Student: Which surface of the target, a bacterial enoyl-CoA hydratase, does this 63-residue minibinder cover?

Target sequence: MIAAVDGPAVGFGCDLALACDLRVASTAAYFEEKFVAIGLMPDGGGTFHLPRLIGLGRALEHLLLGTRIDAQRAEALGLVSRVVEPDALREEALRLARRLAEGPPRALAAIKHATRASLDASLAQALDRERQGQLALLATEDVREGVTAFLQRRPPVFQGR

Starting binder: MRKYIILEFSSKDSKVLVIFNVDDNEDDEEIMRRLKEFVEFYAKRLGIKADIRVYLEEEEDED

Tutor: It covers the target's N-terminal strand and neighboring helices. The binder's second strand pairs with that strand, backbone to backbone. Its helix meets target Phe12 and Asp43, while its sheet reaches the target helix bearing Arg90 and Arg98. All structures and effects here are predictions, with no measurements behind them.

Student: The first step puts tyrosine in place of binder Lys15 and histidine in place of Asp63. What happens?

Tutor: Predicted binding is unchanged. Position 15 keeps its backbone hydrogen bond with target Pro8, and position 63 makes no lasting contact either way. Only gains are carried forward, so the starting design remains the template, our best so far.

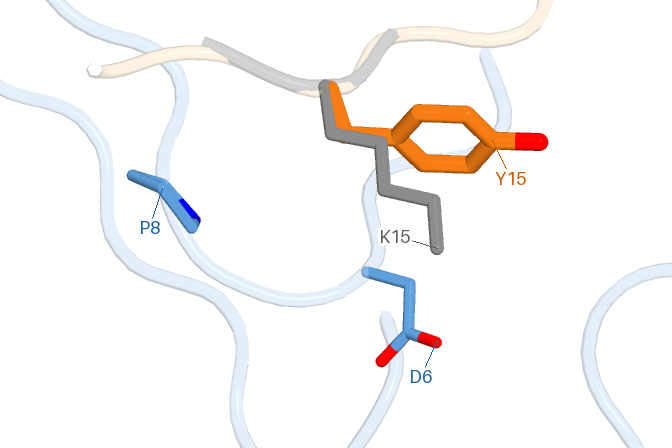
Tyrosine in place of binder Lys15 near target Asp6 and Pro8, with the old side chain gray, the new orange and target residues blue. The close-ups each come from a single predicted structure, whose polar contacts are dashed; a bond that most other predictions lack is treated as absent in the text.

Student: What about asparagine in place of Leu17 and glutamate in place of Ile19?

Tutor: Predicted binding is weaker. Leu17 rests against target Ala4, and Ile19 against Ala93 and Leu94, but the variant has no reliable placement. Polar groups probably suit this greasy patch poorly, though neither swap can be blamed alone.

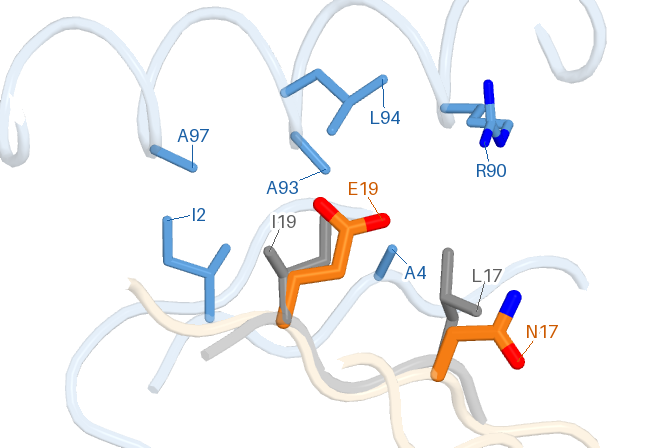
Asparagine in place of Leu17 and glutamate in place of Ile19, near target Ala4, Ala93 and Leu94.

Student: And methionine in place of Lys15, with glutamine in place of Asp63?

Tutor: The pair is predicted to be harmless. Position 63 still has no steady partner, and the bond to target Pro8 survives, presumably because it uses only main-chain atoms.

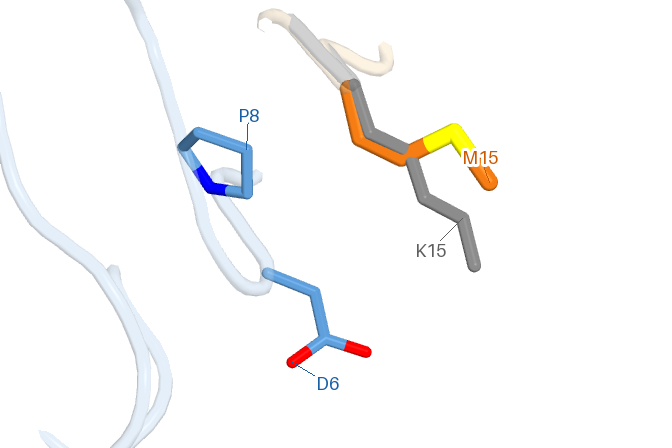
Methionine in place of Lys15, near target Asp6 and Pro8.

Student: How about leucine in place of Val18 and valine in place of Ile19?

Tutor: Predicted binding stays level. Position 18 trades target Met1, Leu16 and Cys20 for Ala3. The shorter Val19 loses target Ala93 and Leu94 but keeps its backbone bond with Ile2, suggesting that packing can vary while the strands stay paired.

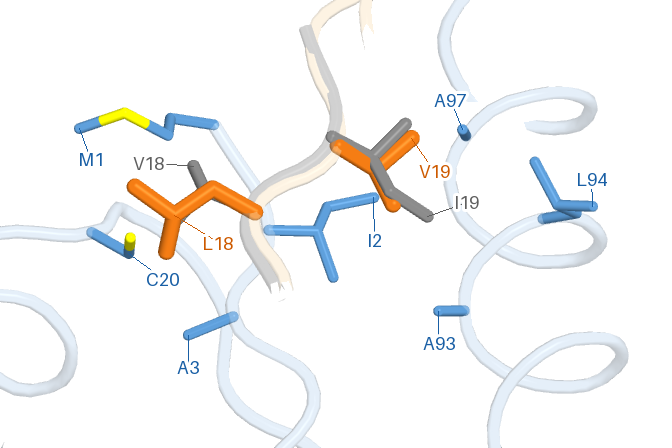
Leucine in place of Val18 and valine in place of Ile19, near target Met1, Ala3 and Leu94.

Student: What comes of glycine in place of Ser14 and arginine in place of Glu57?

Tutor: This step is predicted to destabilize the complex. In the template, Ser14 hydrogen-bonds to the backbone of target Val10, and Glu57 forms a salt bridge with Arg90. Glycine may loosen the strand, or arginine may repel Arg90, but the variant's position is too uncertain to tell.

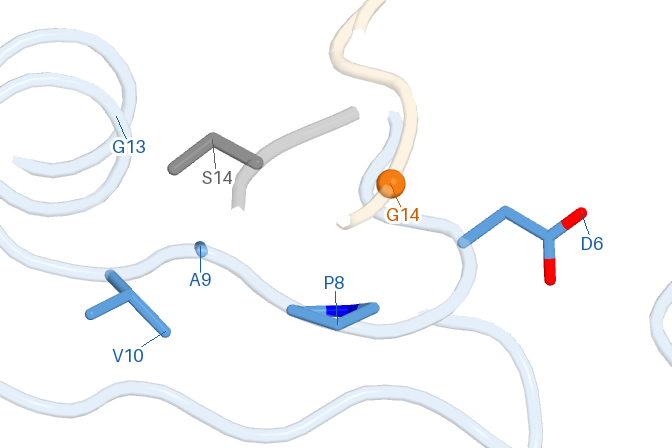
Glycine in place of Ser14, near target Pro8, Ala9 and Val10.

Student: Suppose we have leucine in place of Arg2 and valine in place of Ile19?

Tutor: There is no predicted gain or loss. Leu2 gives up a salt bridge with target Glu102 and leans on Arg98 and Ala101, which may compensate. Val19 again preserves the strand pairing.

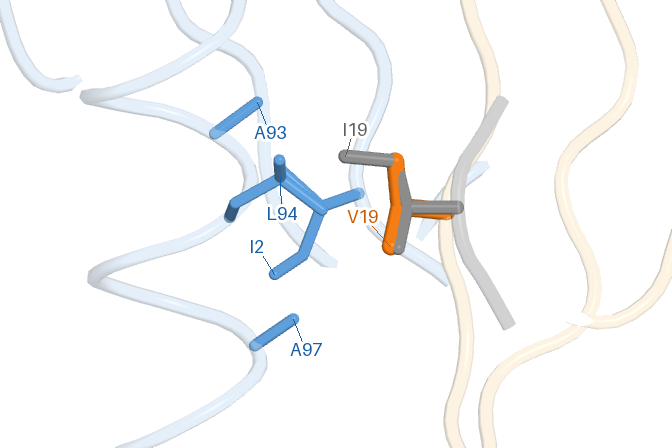
Valine in place of Ile19, near target Ile2, Ala93 and Leu94.

Student: And isoleucine in place of Leu46?

Tutor: That swap is predicted to be neutral. Both side chains are hydrophobic, are the same size, and touch target Phe12 and Asp43.

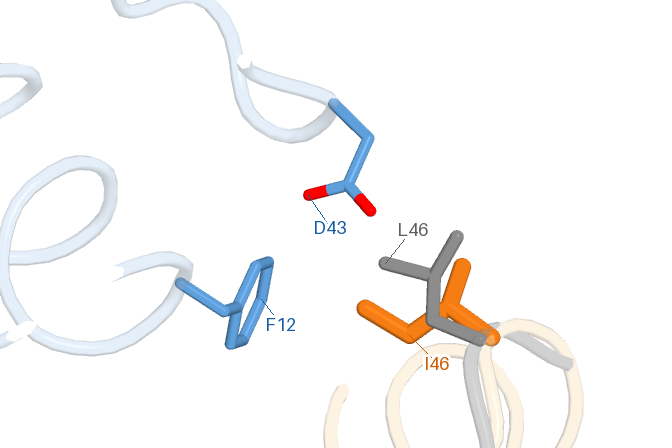
Isoleucine in place of Leu46, beside target Phe12 and Asp43.

Student: What does histidine in place of Arg2 do?

Tutor: It leaves predicted binding much the same. His2 touches target Ala101 and lacks the bridge to Glu102, so that bridge looks dispensable.

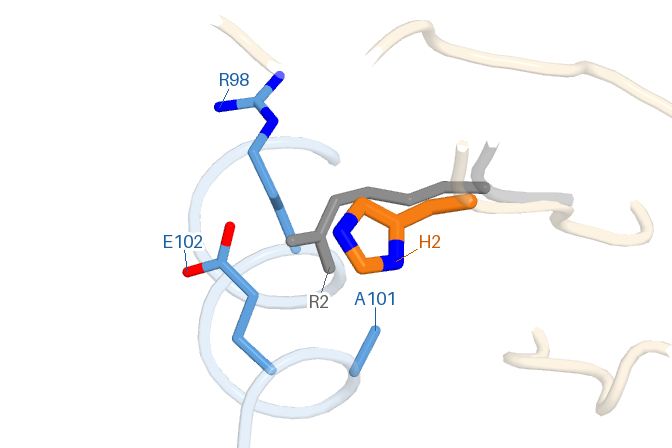
Histidine in place of Arg2, near target Arg98, Ala101 and Glu102.

Student: Next, valine in place of Phe9 and tryptophan in place of Asn21?

Tutor: Predicted binding holds steady. Val9 keeps target Leu16 but loses Phe12 and Gly13, while Trp21 keeps Ala101 but loses the hydrogen bond to Ala97. New contacts elsewhere, including binder Val39 against target Phe12, may offset this.

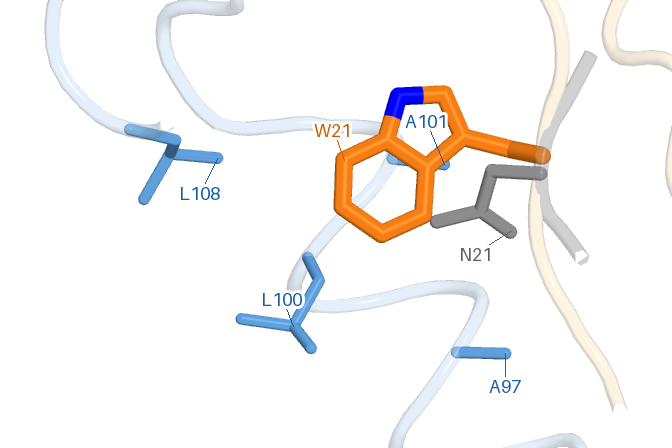
Tryptophan in place of Asn21, near target Ala97, Leu100 and Ala101.

Student: What about serine in place of Tyr4, with arginine in place of Glu57?

Tutor: Together they are predicted to be harmless. Serine loses the ring's contacts with target Leu94, Ala97 and Arg98, while Arg57 exchanges the Arg90 bridge for contact with Leu94. Arginine being tolerated here casts suspicion on Gly14 for the earlier loss.

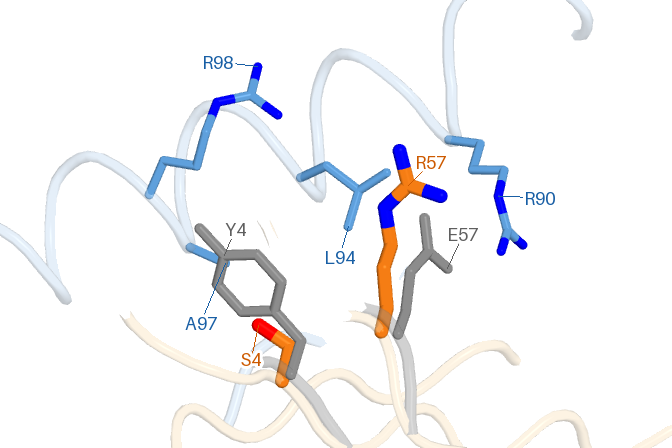
Serine in place of Tyr4 and arginine in place of Glu57, near target Arg90, Leu94 and Arg98.

Student: And phenylalanine in place of Tyr4, with glutamate in place of Tyr42?

Tutor: Predicted binding is stronger, and this becomes the template. The ring at position 4 shifts from target Leu94 to Ala101, keeping Ala97 and Arg98. Glu42 still touches target Phe12 but loses Asp43 and Gly44. A ring without a hydroxyl may suit the alanines, but the contacts do not clearly explain the gain, and neither swap is isolated.

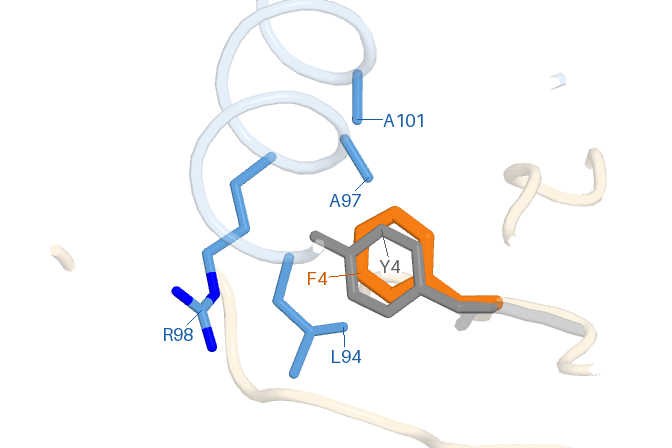
Phenylalanine in place of Tyr4, near target Leu94, Ala97, Arg98 and Ala101.

Student: How does isoleucine in place of Glu8 fare?

Tutor: Predicted binding matches the new template. Glu8 forms a salt bridge there with target Arg90, whereas Ile8 has no stable contact. Such bridges often add little when water competes for the charges.

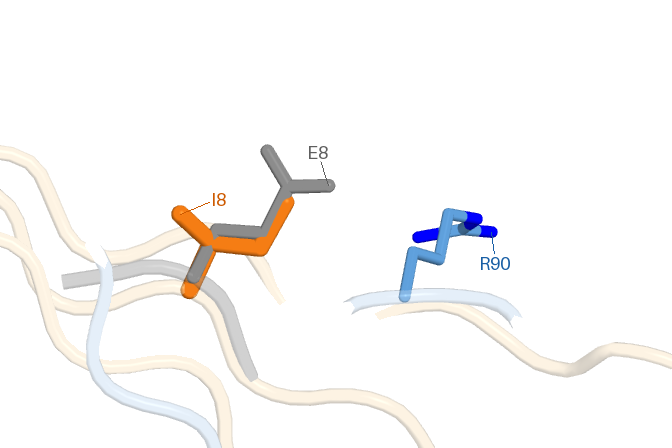
Isoleucine in place of Glu8, near target Arg90.

Student: What about arginine in place of Leu46?

Tutor: This swap is predicted to stabilize the complex, and it joins the template. Arg46 still lies against target Phe12 and Asp43, and adds a salt bridge to Asp43 and a hydrogen bond to its backbone. Its long stem apparently does leucine's job, while its charged tip offers what isoleucine cannot.

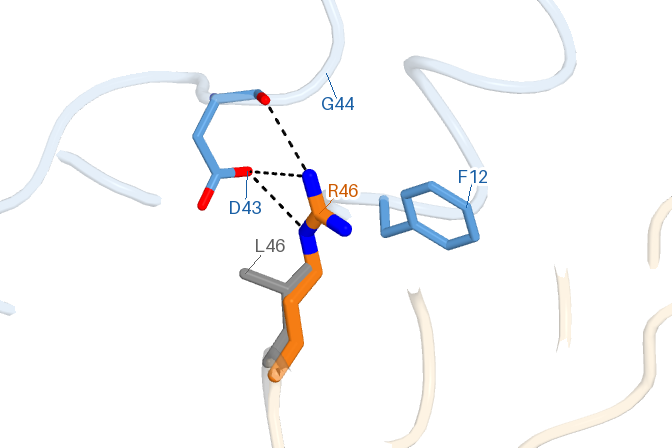
Arginine in place of Leu46, near target Phe12, Asp43 and Gly44.

Student: And isoleucine in place of Leu17?

Tutor: No real change in binding is predicted. Packing against target Ala4 goes, but the backbone bond to it stays, in keeping with isoleucine's liking for strands.

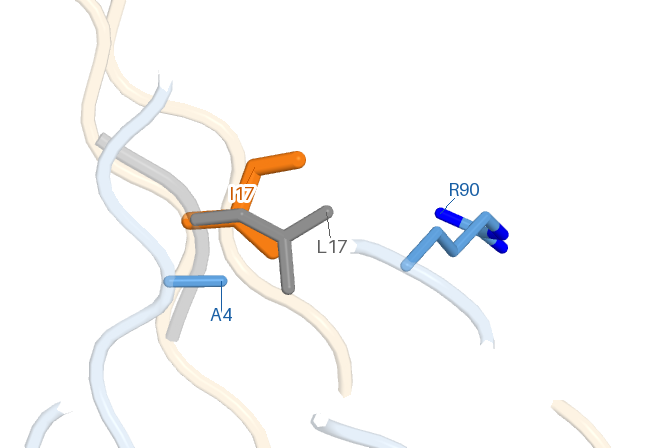
Isoleucine in place of Leu17, near target Ala4 and Arg90.

Student: What follows from arginine in place of Phe20 and arginine in place of Glu57?

Tutor: A predicted gain, so both enter the template. Arg20 touches target Met1, as phenylalanine does. Arg57 loses its salt bridge and rests on target Leu94, close to the like charges of Arg90 and Arg98. These contacts leave the gain unexplained, and the credit belongs to the pair.

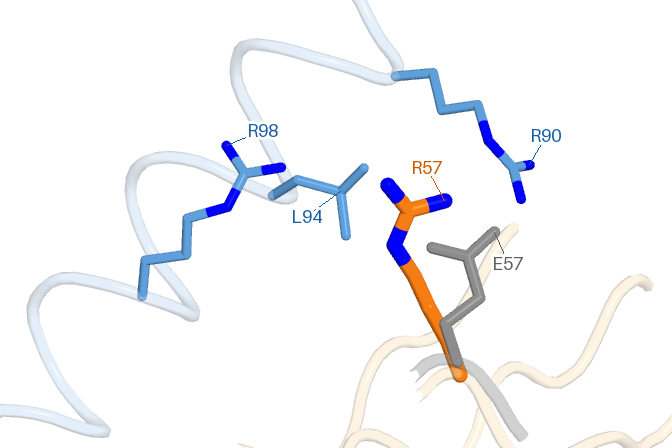
Arginine in place of Glu57, near target Arg90, Leu94 and Arg98.

Student: How about tyrosine in place of Phe9 and isoleucine in place of Leu17?

Tutor: Predicted binding is about the same. Tyr9 keeps target Phe12 and Leu16 and adds Gly13, while Ile17 stays paired with Ala4. Either ring seems to fit this patch.

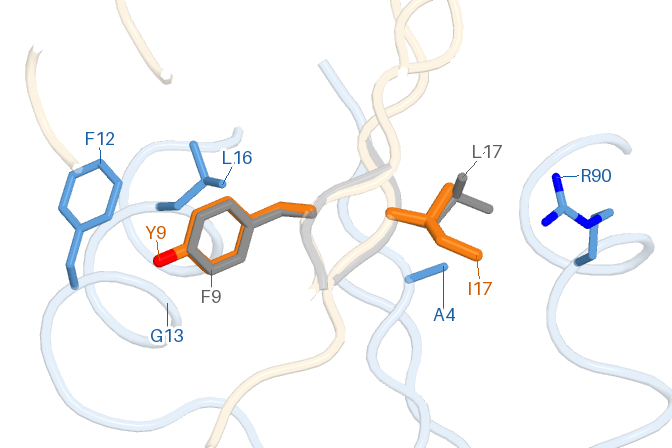
Tyrosine in place of Phe9 and isoleucine in place of Leu17, near target Ala4, Phe12 and Leu16.

Student: And leucine in place of Arg2, with isoleucine in place of Leu17?

Tutor: The combination is predicted to be neutral. Leu2 still touches target Arg98 but loses Ala101 and the Glu102 bridge. Ile17 again holds its backbone bond.

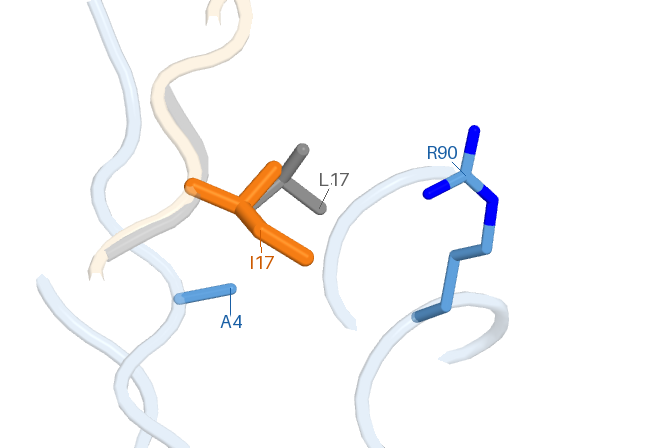
Isoleucine in place of Leu17, beside target Ala4 and Arg90.

Student: What does leucine in place of Arg2 do alone?

Tutor: Predicted binding is neither stronger nor weaker. Leucine removes both an attraction to target Glu102 and a like charge near Arg98, and these effects may cancel.

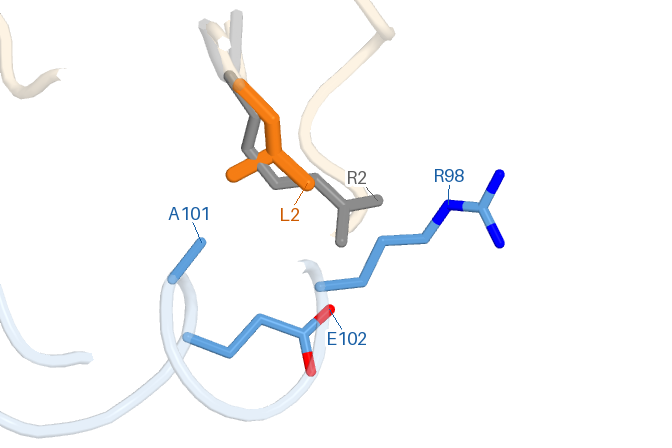
Leucine in place of Arg2, near target Arg98, Ala101 and Glu102.

Student: Which design comes out best overall?

Tutor: The template carrying Phe4, Arg20, Glu42, Arg46 and Arg57, whose predicted binding is far stronger than the starting design's.

Its sequence is: MRKFIILEFSSKDSKVLVIRNVDDNEDDEEIMRRLKEFVEFEAKRRGIKADIRVYLREEEDED

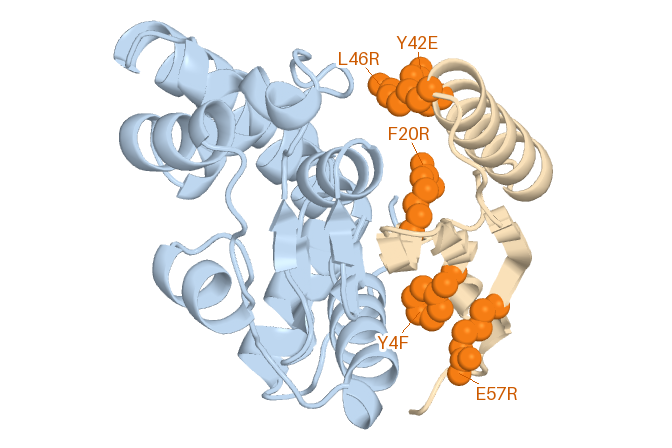
The final complex, with the target pale blue, the binder pale orange and side chains that differ from the start as orange spheres.

Student: So what does this target want from a binder?

Tutor: The predictions favor a strand whose positions 15, 17 and 19 pair with target Pro8, Ala4 and Ile2. Position 15 accepts varied side chains, while 17 through 19 do well with aliphatic ones. Serine is worth keeping at 14, where it bonds to target Val10.

Around target Phe12, they favor nonpolar contact from binder positions 9, 42, 46 and 48. Arginine at 46, which also engages target Asp43, is the only gain traced to a single swap. Phe4 with Glu42, and Arg20 with Arg57, are favored as pairs. Binder positions 2, 8 and 63 tolerate the swaps tried.

The things to avoid are polar residues at 17 and 19 together, and probably glycine at 14. Both predicted losses involve the pairing strand, so preserving its fit comes first.